# A minibinder along a strand and a helix

The surface this binder covered was mainly a strand and a neighbouring helix of a bacterial Activator of Hsp90 ATPase homologue 1/2-like C-terminal domain-containing protein. The strand offered backbone hydrogen bonds, and the helix a mix of nonpolar and charged side chains.

The target sequence: MTDATLTKTIFINAAPERVWTYLVEPEKLARWFHESDKLLDAGQDYALLRENKGKPDPKMCWGRVLVSEPPHRLVYTFTHAFLGGHETEVAWQLEEAFGGTKLTLVHSGFEAFTGDVFDMLTSHDKGWDQHFTRLRVVAS

The starting 65-residue minibinder: SEELKKALSIIKKYKEYREENKSSREGIDSELTFKVKDKDGKTYTLKTSDKNLKNKLEAFKKEQQ

This is the structural model for those sequences.
């Protein structure tokens, strides 16, 4: 039995309260990640949206917000079609540091995936790196 | 166990993957962690930050003999 977790840490030159808005507000999420269908708040089912172009394989992510403690902690379940409905968990922690924010992502629950785990992990790792590069720019 | 060997192999490949474009990922700390539980319920934690992955694999092999 194996459980895999990706952990990423970056610094953002903005206060935690500002960075928080980029994690939960639909229009701000759209600037670095994917627009959400609603403000992310505890107890809600949510979706991350793609362009609605009628493509045969539109990529959407979805889950439920488990924890929302602004401006420091956001946790939601996370799945998409490639995971076959298996839930993973994305946990965000924001800590004030050096006049800005130390942002930590913990993405766990990959043990339920039955496909090629290395390809799954590196695909998500690459995707998060690309998103974080943009997040640092837009939120600072 | 076979799960431990697979996890160590994946961690090694992941570290190599990260090194190929290390400078383009400046400021992004990244770590891959595996938690592996054997038949007896004993938990092993393996991280990309482990300094002696080869030695840990050999220690795991010796425990299984």
């Amino acid at each position: 039995m194996t459980d895999a977790t990706l952990t990423k840490t970056i610094f953002i030159n903005a206060a935690p309260e500002r960075v928080w808005t980029y994690l939960v507000e639909p229009e701000k999420l759209a600037r670095w990640f994917h627009e959400s269908d609603k403000l992310l708040d505890a107890g809600q089912d949510y979706a991350l949206l793609r362009e609605n172009k009628g493509k045969p394989d539109p990529k959407m992510c979805w889950g439920r917000v488990l924890v929302s403690e602004p401006p420091h902690r956001l946790v939601y379940t996370f799945t998409h079609a490639f995971l076959g409905g298996h839930e993973t968990e994305v946990a965000w922690q924001l800590e004030e540091a050096f006049g800005g924010t130390k942002l930590t992502l913990v993405h766990s629950g990959f043990e339920a995936f039955t496909g090629d785990v290395f390809d799954m992990l590196t695909s998500h790792d690459k995707g998060w790196d690309q998103h974080f590069t943009r997040l640092r720019v837009v939120a600072s | 166990s076979e799960e431990l060997k697979k996890a160590l192999s994946i961690i090694k490949k992941y570290k190599e993957y990260r090194e190929e474009n290390k400078s383009s990922r400046e400021g992004i700390d990244s770590e891959l962690t595996f938690k592996v539980k054997d038949k007896d319920g004993k938990t092993y934690t393996l991280k990309t930050s482990d300094k002696n992955l080869k030695n840990k694999l050999e220690a795991f092999k010796k425990e299984q003999q």

All structures and binding outcomes here were computed, not measured.

The binder's strand paired with the target's from M1 to T9, while its first helix and following loop lay along the target helix carrying F118, D125 and D129. Each trial mutated the baseline, the best binder so far, and only improvements were carried forward.

## 1. Y14K

Y14, in the binder's first helix, rested against target L6 and D125 and hydrogen-bonded to D125. According to the prediction, the Y14K variant bound far worse than the baseline. No reliable pose emerged. Lysine can pair with aspartate, but it probably could not replace the ring's packing.

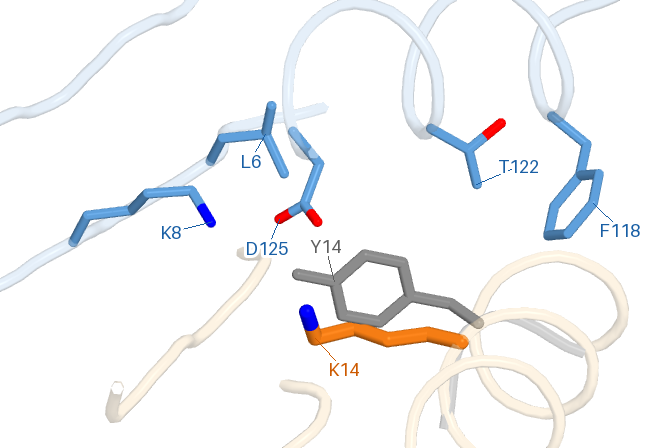
Y14K overlaid on the baseline pose near target L6 and D125, with the old side chain gray, the new one orange and target residues blue. Dashes in these pictures mark polar contacts in a single prediction; the text goes by what most predictions agree on, which may be fewer bonds.

## 2. V36T

V36, on the binder's strand, only grazed target M1 and T2. Judged against the baseline, V36T conferred essentially no change in predicted binding. Threonine hydrogen-bonded to target T2 and the M1 backbone, perhaps merely replacing bonds to water.

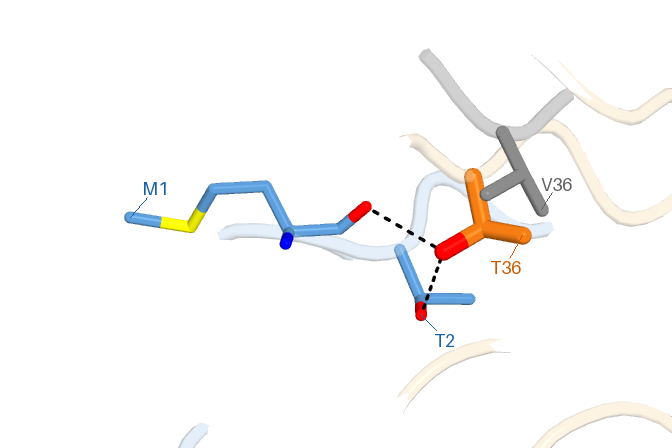
V36T beside target M1 and T2.

## 3. G27S

G27, in the binder's loop, brushed target T9, I10 and R136. In the model, G27S seemed to hurt binding. Serine hydrogen-bonded to target R136, but binder E26 and S30 lost their bonds to target R136 and D125, respectively. The loop may have needed glycine's flexibility.

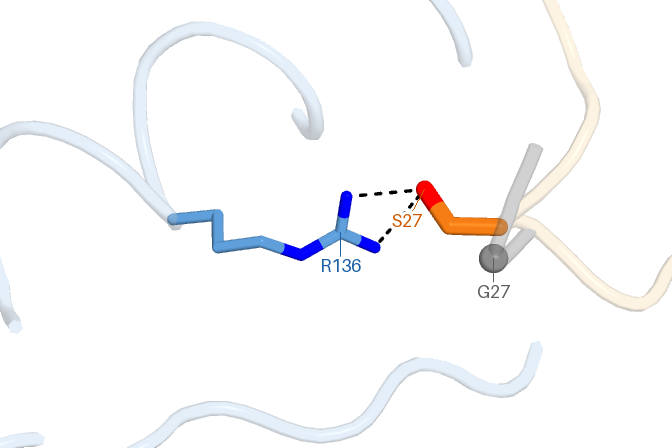
G27S beside target R136.

## 4. R25S+V36T+K37P

Binder loop residue R25 formed a salt bridge with target D129. On the strand, V36 made little contact and K37 paired with the backbone of target M1. This variant showed a loss in predicted affinity. The bridge disappeared, and proline, which has no amide hydrogen, touched M1 without the backbone bond. Either loss could have contributed.

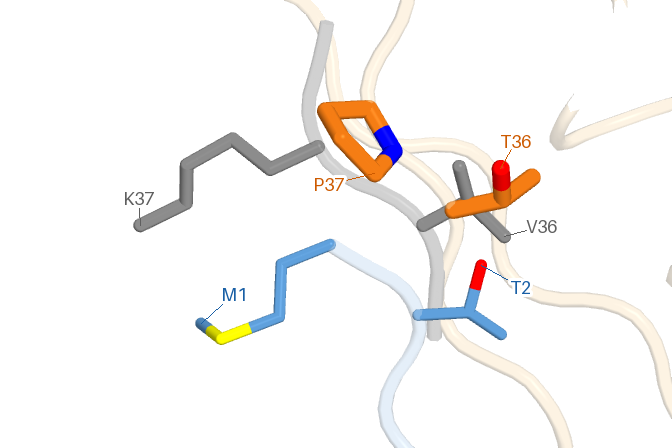
V36T and K37P beside target M1 and T2.

## 5. R25P+I28R+L32Y

In the binder, R25 bridged to target D129, loop residue I28 nestled against target I10, D129 and F132, and strand residue L32 met target L6 and L121. With these mutations, the modelled association deteriorated sharply, leaving no dependable pose. Loop strain, buried charge and crowding were all plausible causes.

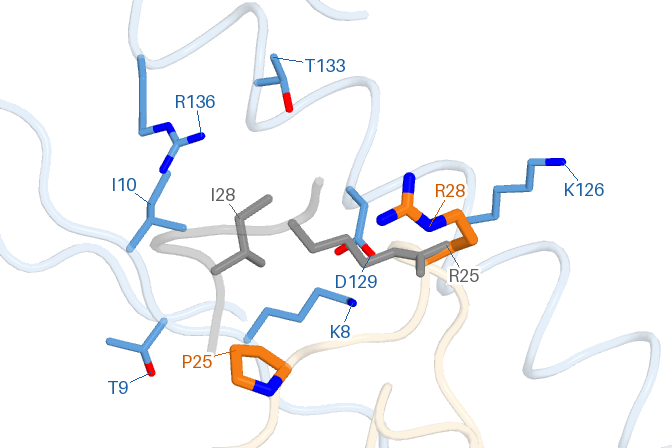
I28R and R25P overlaid on the baseline pose near target I10, D129 and R136.

## 6. S30Q

S30, on the binder's strand, hydrogen-bonded to target K8 and D125. On the prediction, I'd call S30Q a heavy loser for binding. Glutamine hardly engaged either partner, which suggested that it was too long to bond where serine had.

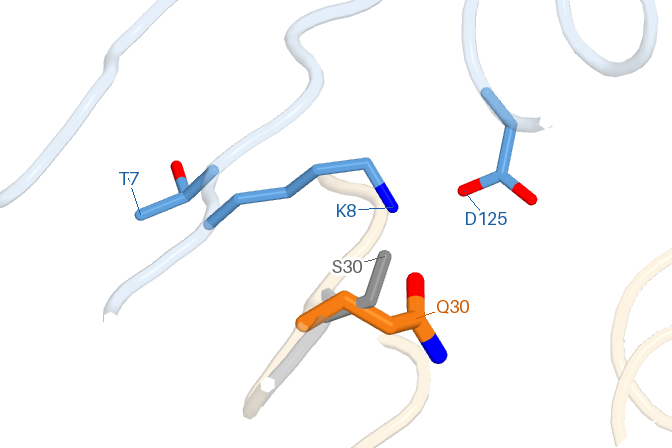
S30Q among target T7, K8 and D125.

## 7. R25N+L53P+Q64L

Binder R25 paired with target D129, while L53 and Q64, in the second helix, had no lasting target contact. The variant was predicted to bind about as well as the baseline. Asparagine gave up the salt bridge, hinting that it was dispensable, and the other two positions still made no consistent contact.

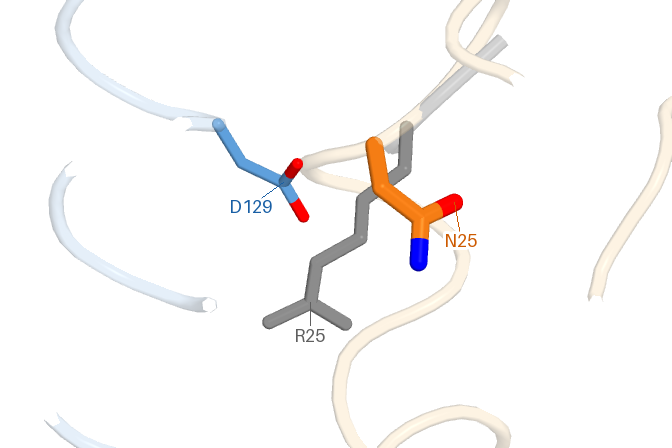
R25N beside target D129.

## 8. S30E

Here glutamate replaced the binder serine linking target K8 and D125. Compared with the baseline, S30E conferred greatly diminished predicted binding. The binder could not be placed reliably. A longer side chain probably fitted poorly, and its charge may have repelled D125.

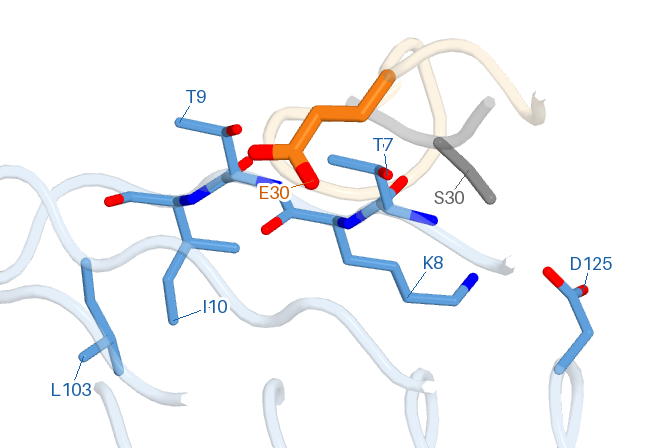
S30E overlaid on the baseline pose near target K8 and D125.

## 9. I28R

Binder I28 lay against target I10, D129 and F132. On its own, I28R seemed to hurt computed binding. Arginine found no stable contact, and binder R25 lost its bridge to target D129. This largely nonpolar patch apparently preferred a compact hydrophobic group.

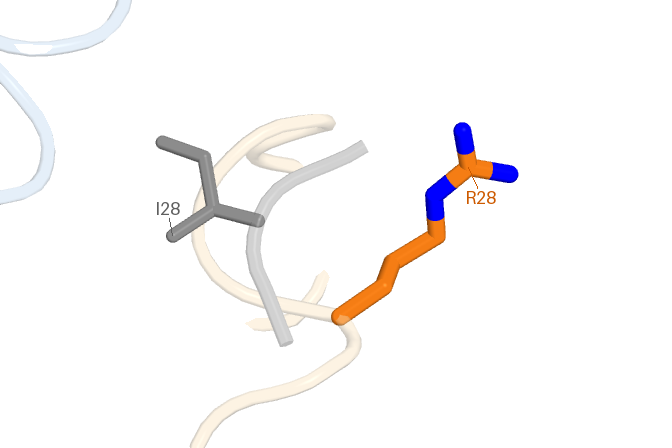
I28R with the old binder overlaid on the new pose, and no target residue near enough to draw.

## 10. E3L+I28R+D29E

Binder E3, in the first helix, hydrogen-bonded to the backbone of target M1. I28 occupied its patch, and strand residue D29 paired with target T9. The result was a large loss in predicted affinity.

Leucine let go of M1, while glutamate kept the backbone pairing. Arginine now bonded to target D129 and T133 but sat near the positive R136, and binder S30 lost its bond to target D125. I couldn't assign the damage to one mutation.

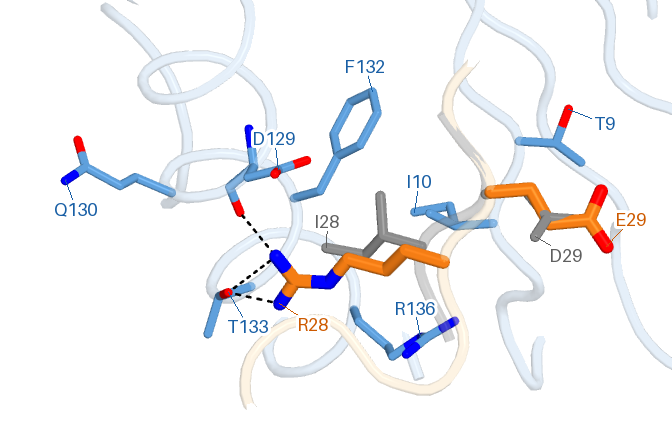
I28R and D29E near target T9, I10, D129, T133 and R136.

## 11. Y17N+G27W+L32N

Y17, in the binder's first helix, touched target T122 and hydrogen-bonded to D125. Binder G27 skimmed the surface, and L32 covered target L6 and L121. With these mutations, the predicted association deteriorated severely, and no trustworthy pose remained. Lost packing at two sites or a bulky ring in the loop could have been responsible.

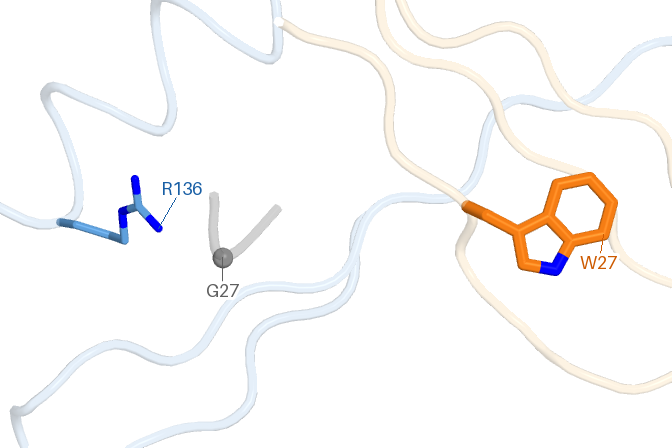
G27W overlaid on the baseline pose near target R136.

## 12. K35H

K35, on the binder's strand, paired backbone to backbone with target D3. I'd call K35H neutral for predicted binding. Histidine kept that bond, so the side chain probably mattered little in this exchange.

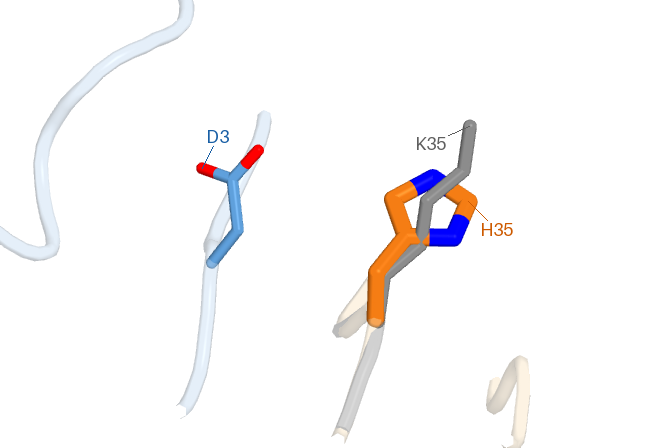
K35H beside target D3.

## 13. S30R

Arginine next replaced binder S30 between target K8 and D125. According to the prediction, S30R bound worse than the baseline. It formed a salt bridge with D125 but approached the positive K8, and binder R18 lost its own bridge to D125. With glutamine and glutamate also disfavored, small size seemed to matter whatever the charge.

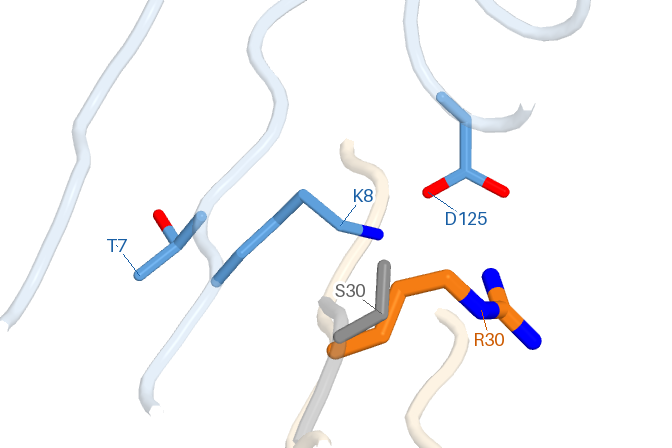
S30R among target T7, K8 and D125.

## 14. F34L

F34, on the binder's strand, leaned on target T2, A4 and L121. Judged against the baseline, F34L conferred improved predicted binding, and this variant became the new baseline. Leucine settled against target M1 and A4. A smaller hydrophobic group may have sat more comfortably by the paired strands, though the contacts alone didn't explain the gain.

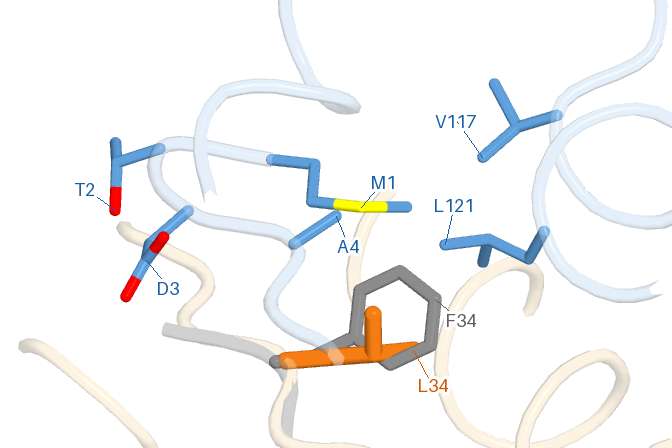
F34L near target M1, T2, A4 and L121.

## 15. R18Y+I28K+L34R

R18, in the binder's first helix, bridged to target D125 and D129. Binder I28 covered the patch around target I10, and L34 met target M1 and A4. This combination seemed to hurt modelled binding badly. There was no convincing pose, but removing salt bridges and charging two hydrophobic positions were both likely costs.

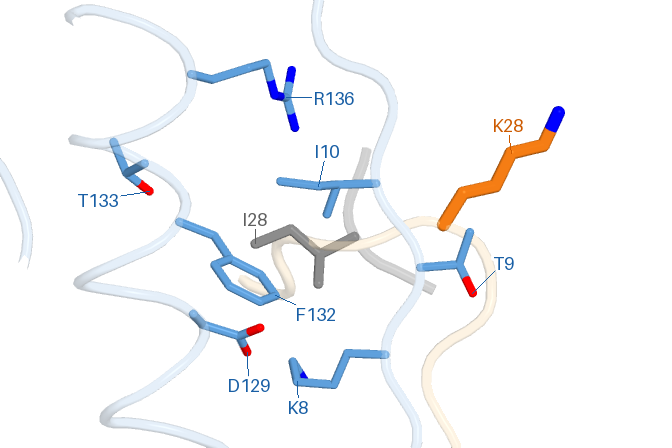
I28K near target I10, D129 and F132.

## 16. K13R+Y17H+K35P

In the binder's first helix, K13 rested on target F118, and Y17 on T122 and D125. Binder K35 now made backbone bonds to target T2 and D3. The variant showed a loss in computed affinity. Arginine still touched F118 and histidine still bonded to D125, but proline only lay against the target strand, without hydrogen bonds. Broken strand pairing was the likeliest cause.

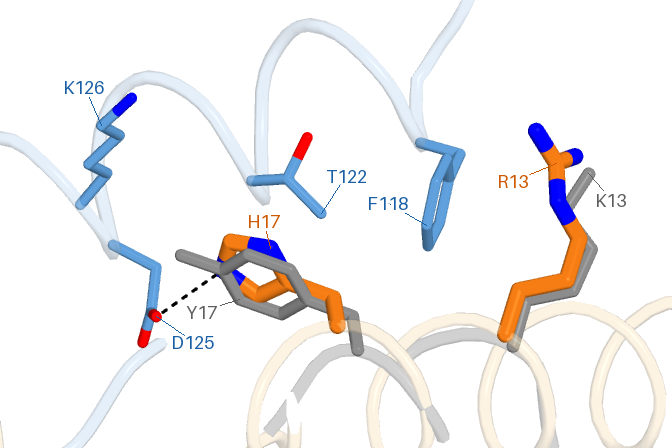
Y17H and K13R near target F118, T122 and D125.

## 17. K13R+S23E+R25S

Binder K13 touched target F118. In the loop, S23 had no regular partner and R25 bridged to target D129. With these mutations, the predicted association seemed to hold. R13 stayed on F118, E23 found no partner, and S25 scarcely reached D129, again suggesting that the bridge was optional.

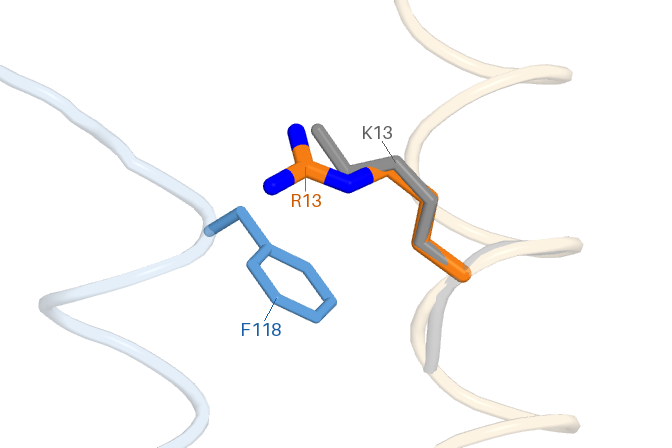
K13R beside target F118.

## 18. K13R+Y17H+S24L

Binder K13 and Y17 lay along target F118, T122 and D125, while loop residue S24 just brushed target T133. I'd call this combination a winner for predicted binding, and all three mutations joined F34L in the baseline.

Leucine packed against target D129 and Q130, and binder R25 gained a bridge to target D125. R13 kept its F118 contact, and H17 its D125 bond. The new loop packing was a plausible explanation, but S24L was never tested alone. Since trial 16 shared the other two mutations, suspicion of K35P grew.

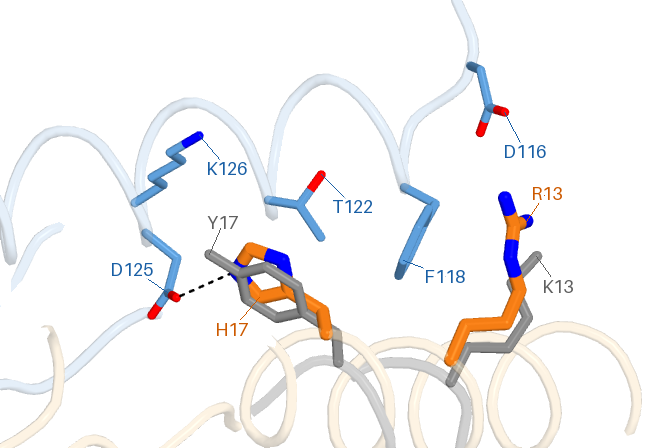
Y17H and K13R near target F118, T122, D125 and K126.

## 19. K61H

In this baseline, K61 in the binder's second helix lay against target F98. The K61H variant was predicted to bind worse. Histidine lost that contact, perhaps for want of lysine's reach, and the distant backbone bond between binder K37 and target M1 also went.

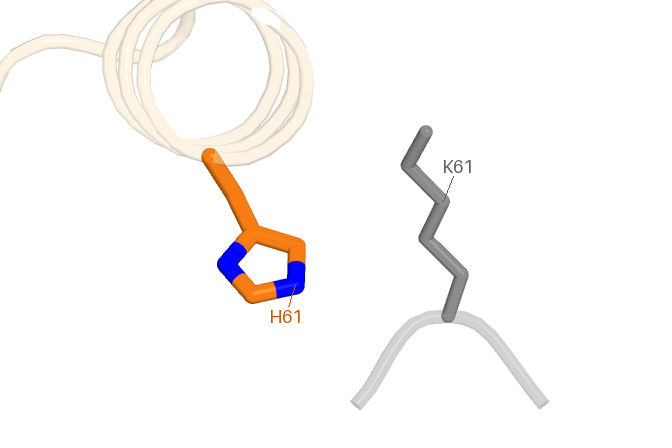
K61H with the old binder overlaid on the new pose, and no target residue near enough to draw.

## What the target wanted

The best design, from trial 18, carried K13R+Y17H+S24L+F34L. It was predicted to bind far better than the start, with a confidently modelled interface.

Its sequence: SEELKKALSIIKRYKEHREENKSLREGIDSELTLKVKDKDGKTYTLKTSDKNLKNKLEAFKKEQQ

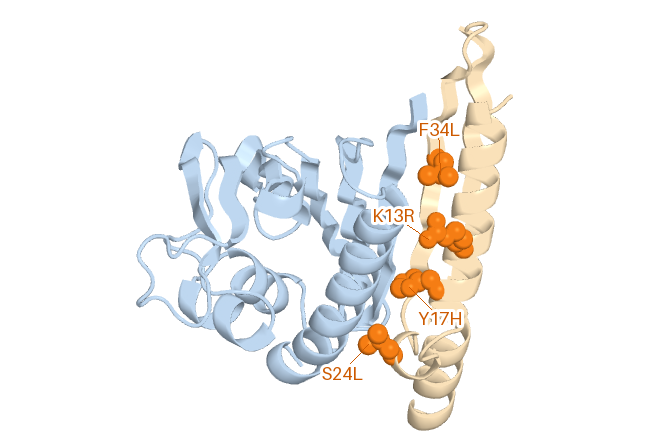
The final complex, with the target pale blue, the binder pale orange and side chains changed from the start as orange spheres.

The predictions favored unbroken backbone pairing from binder positions 29, 31, 33, 35 and 37 to target T9, T7, T5, D3 and M1. Alongside it, they favored hydrophobic I28 and L32, leucine over phenylalanine at 34, glycine at 27, and a small serine at 30 between target K8 and D125.

Against the target helix, the preferred binder kept aromatic Y14, a hydrogen-bonding ring at 17 and positive R18 around target D125. A long side chain at 13 covered target F118, and L24 added loop packing. The binder's second helix met target F11 and F98, with lysine preferred to histidine at 61.

The predictions argued against long side chains at 30, positive charge at 14 or 28 and, judging only from combined mutations, proline in the pairing strand. An added hydrogen bond or salt bridge was not enough when existing contacts were lost along the way.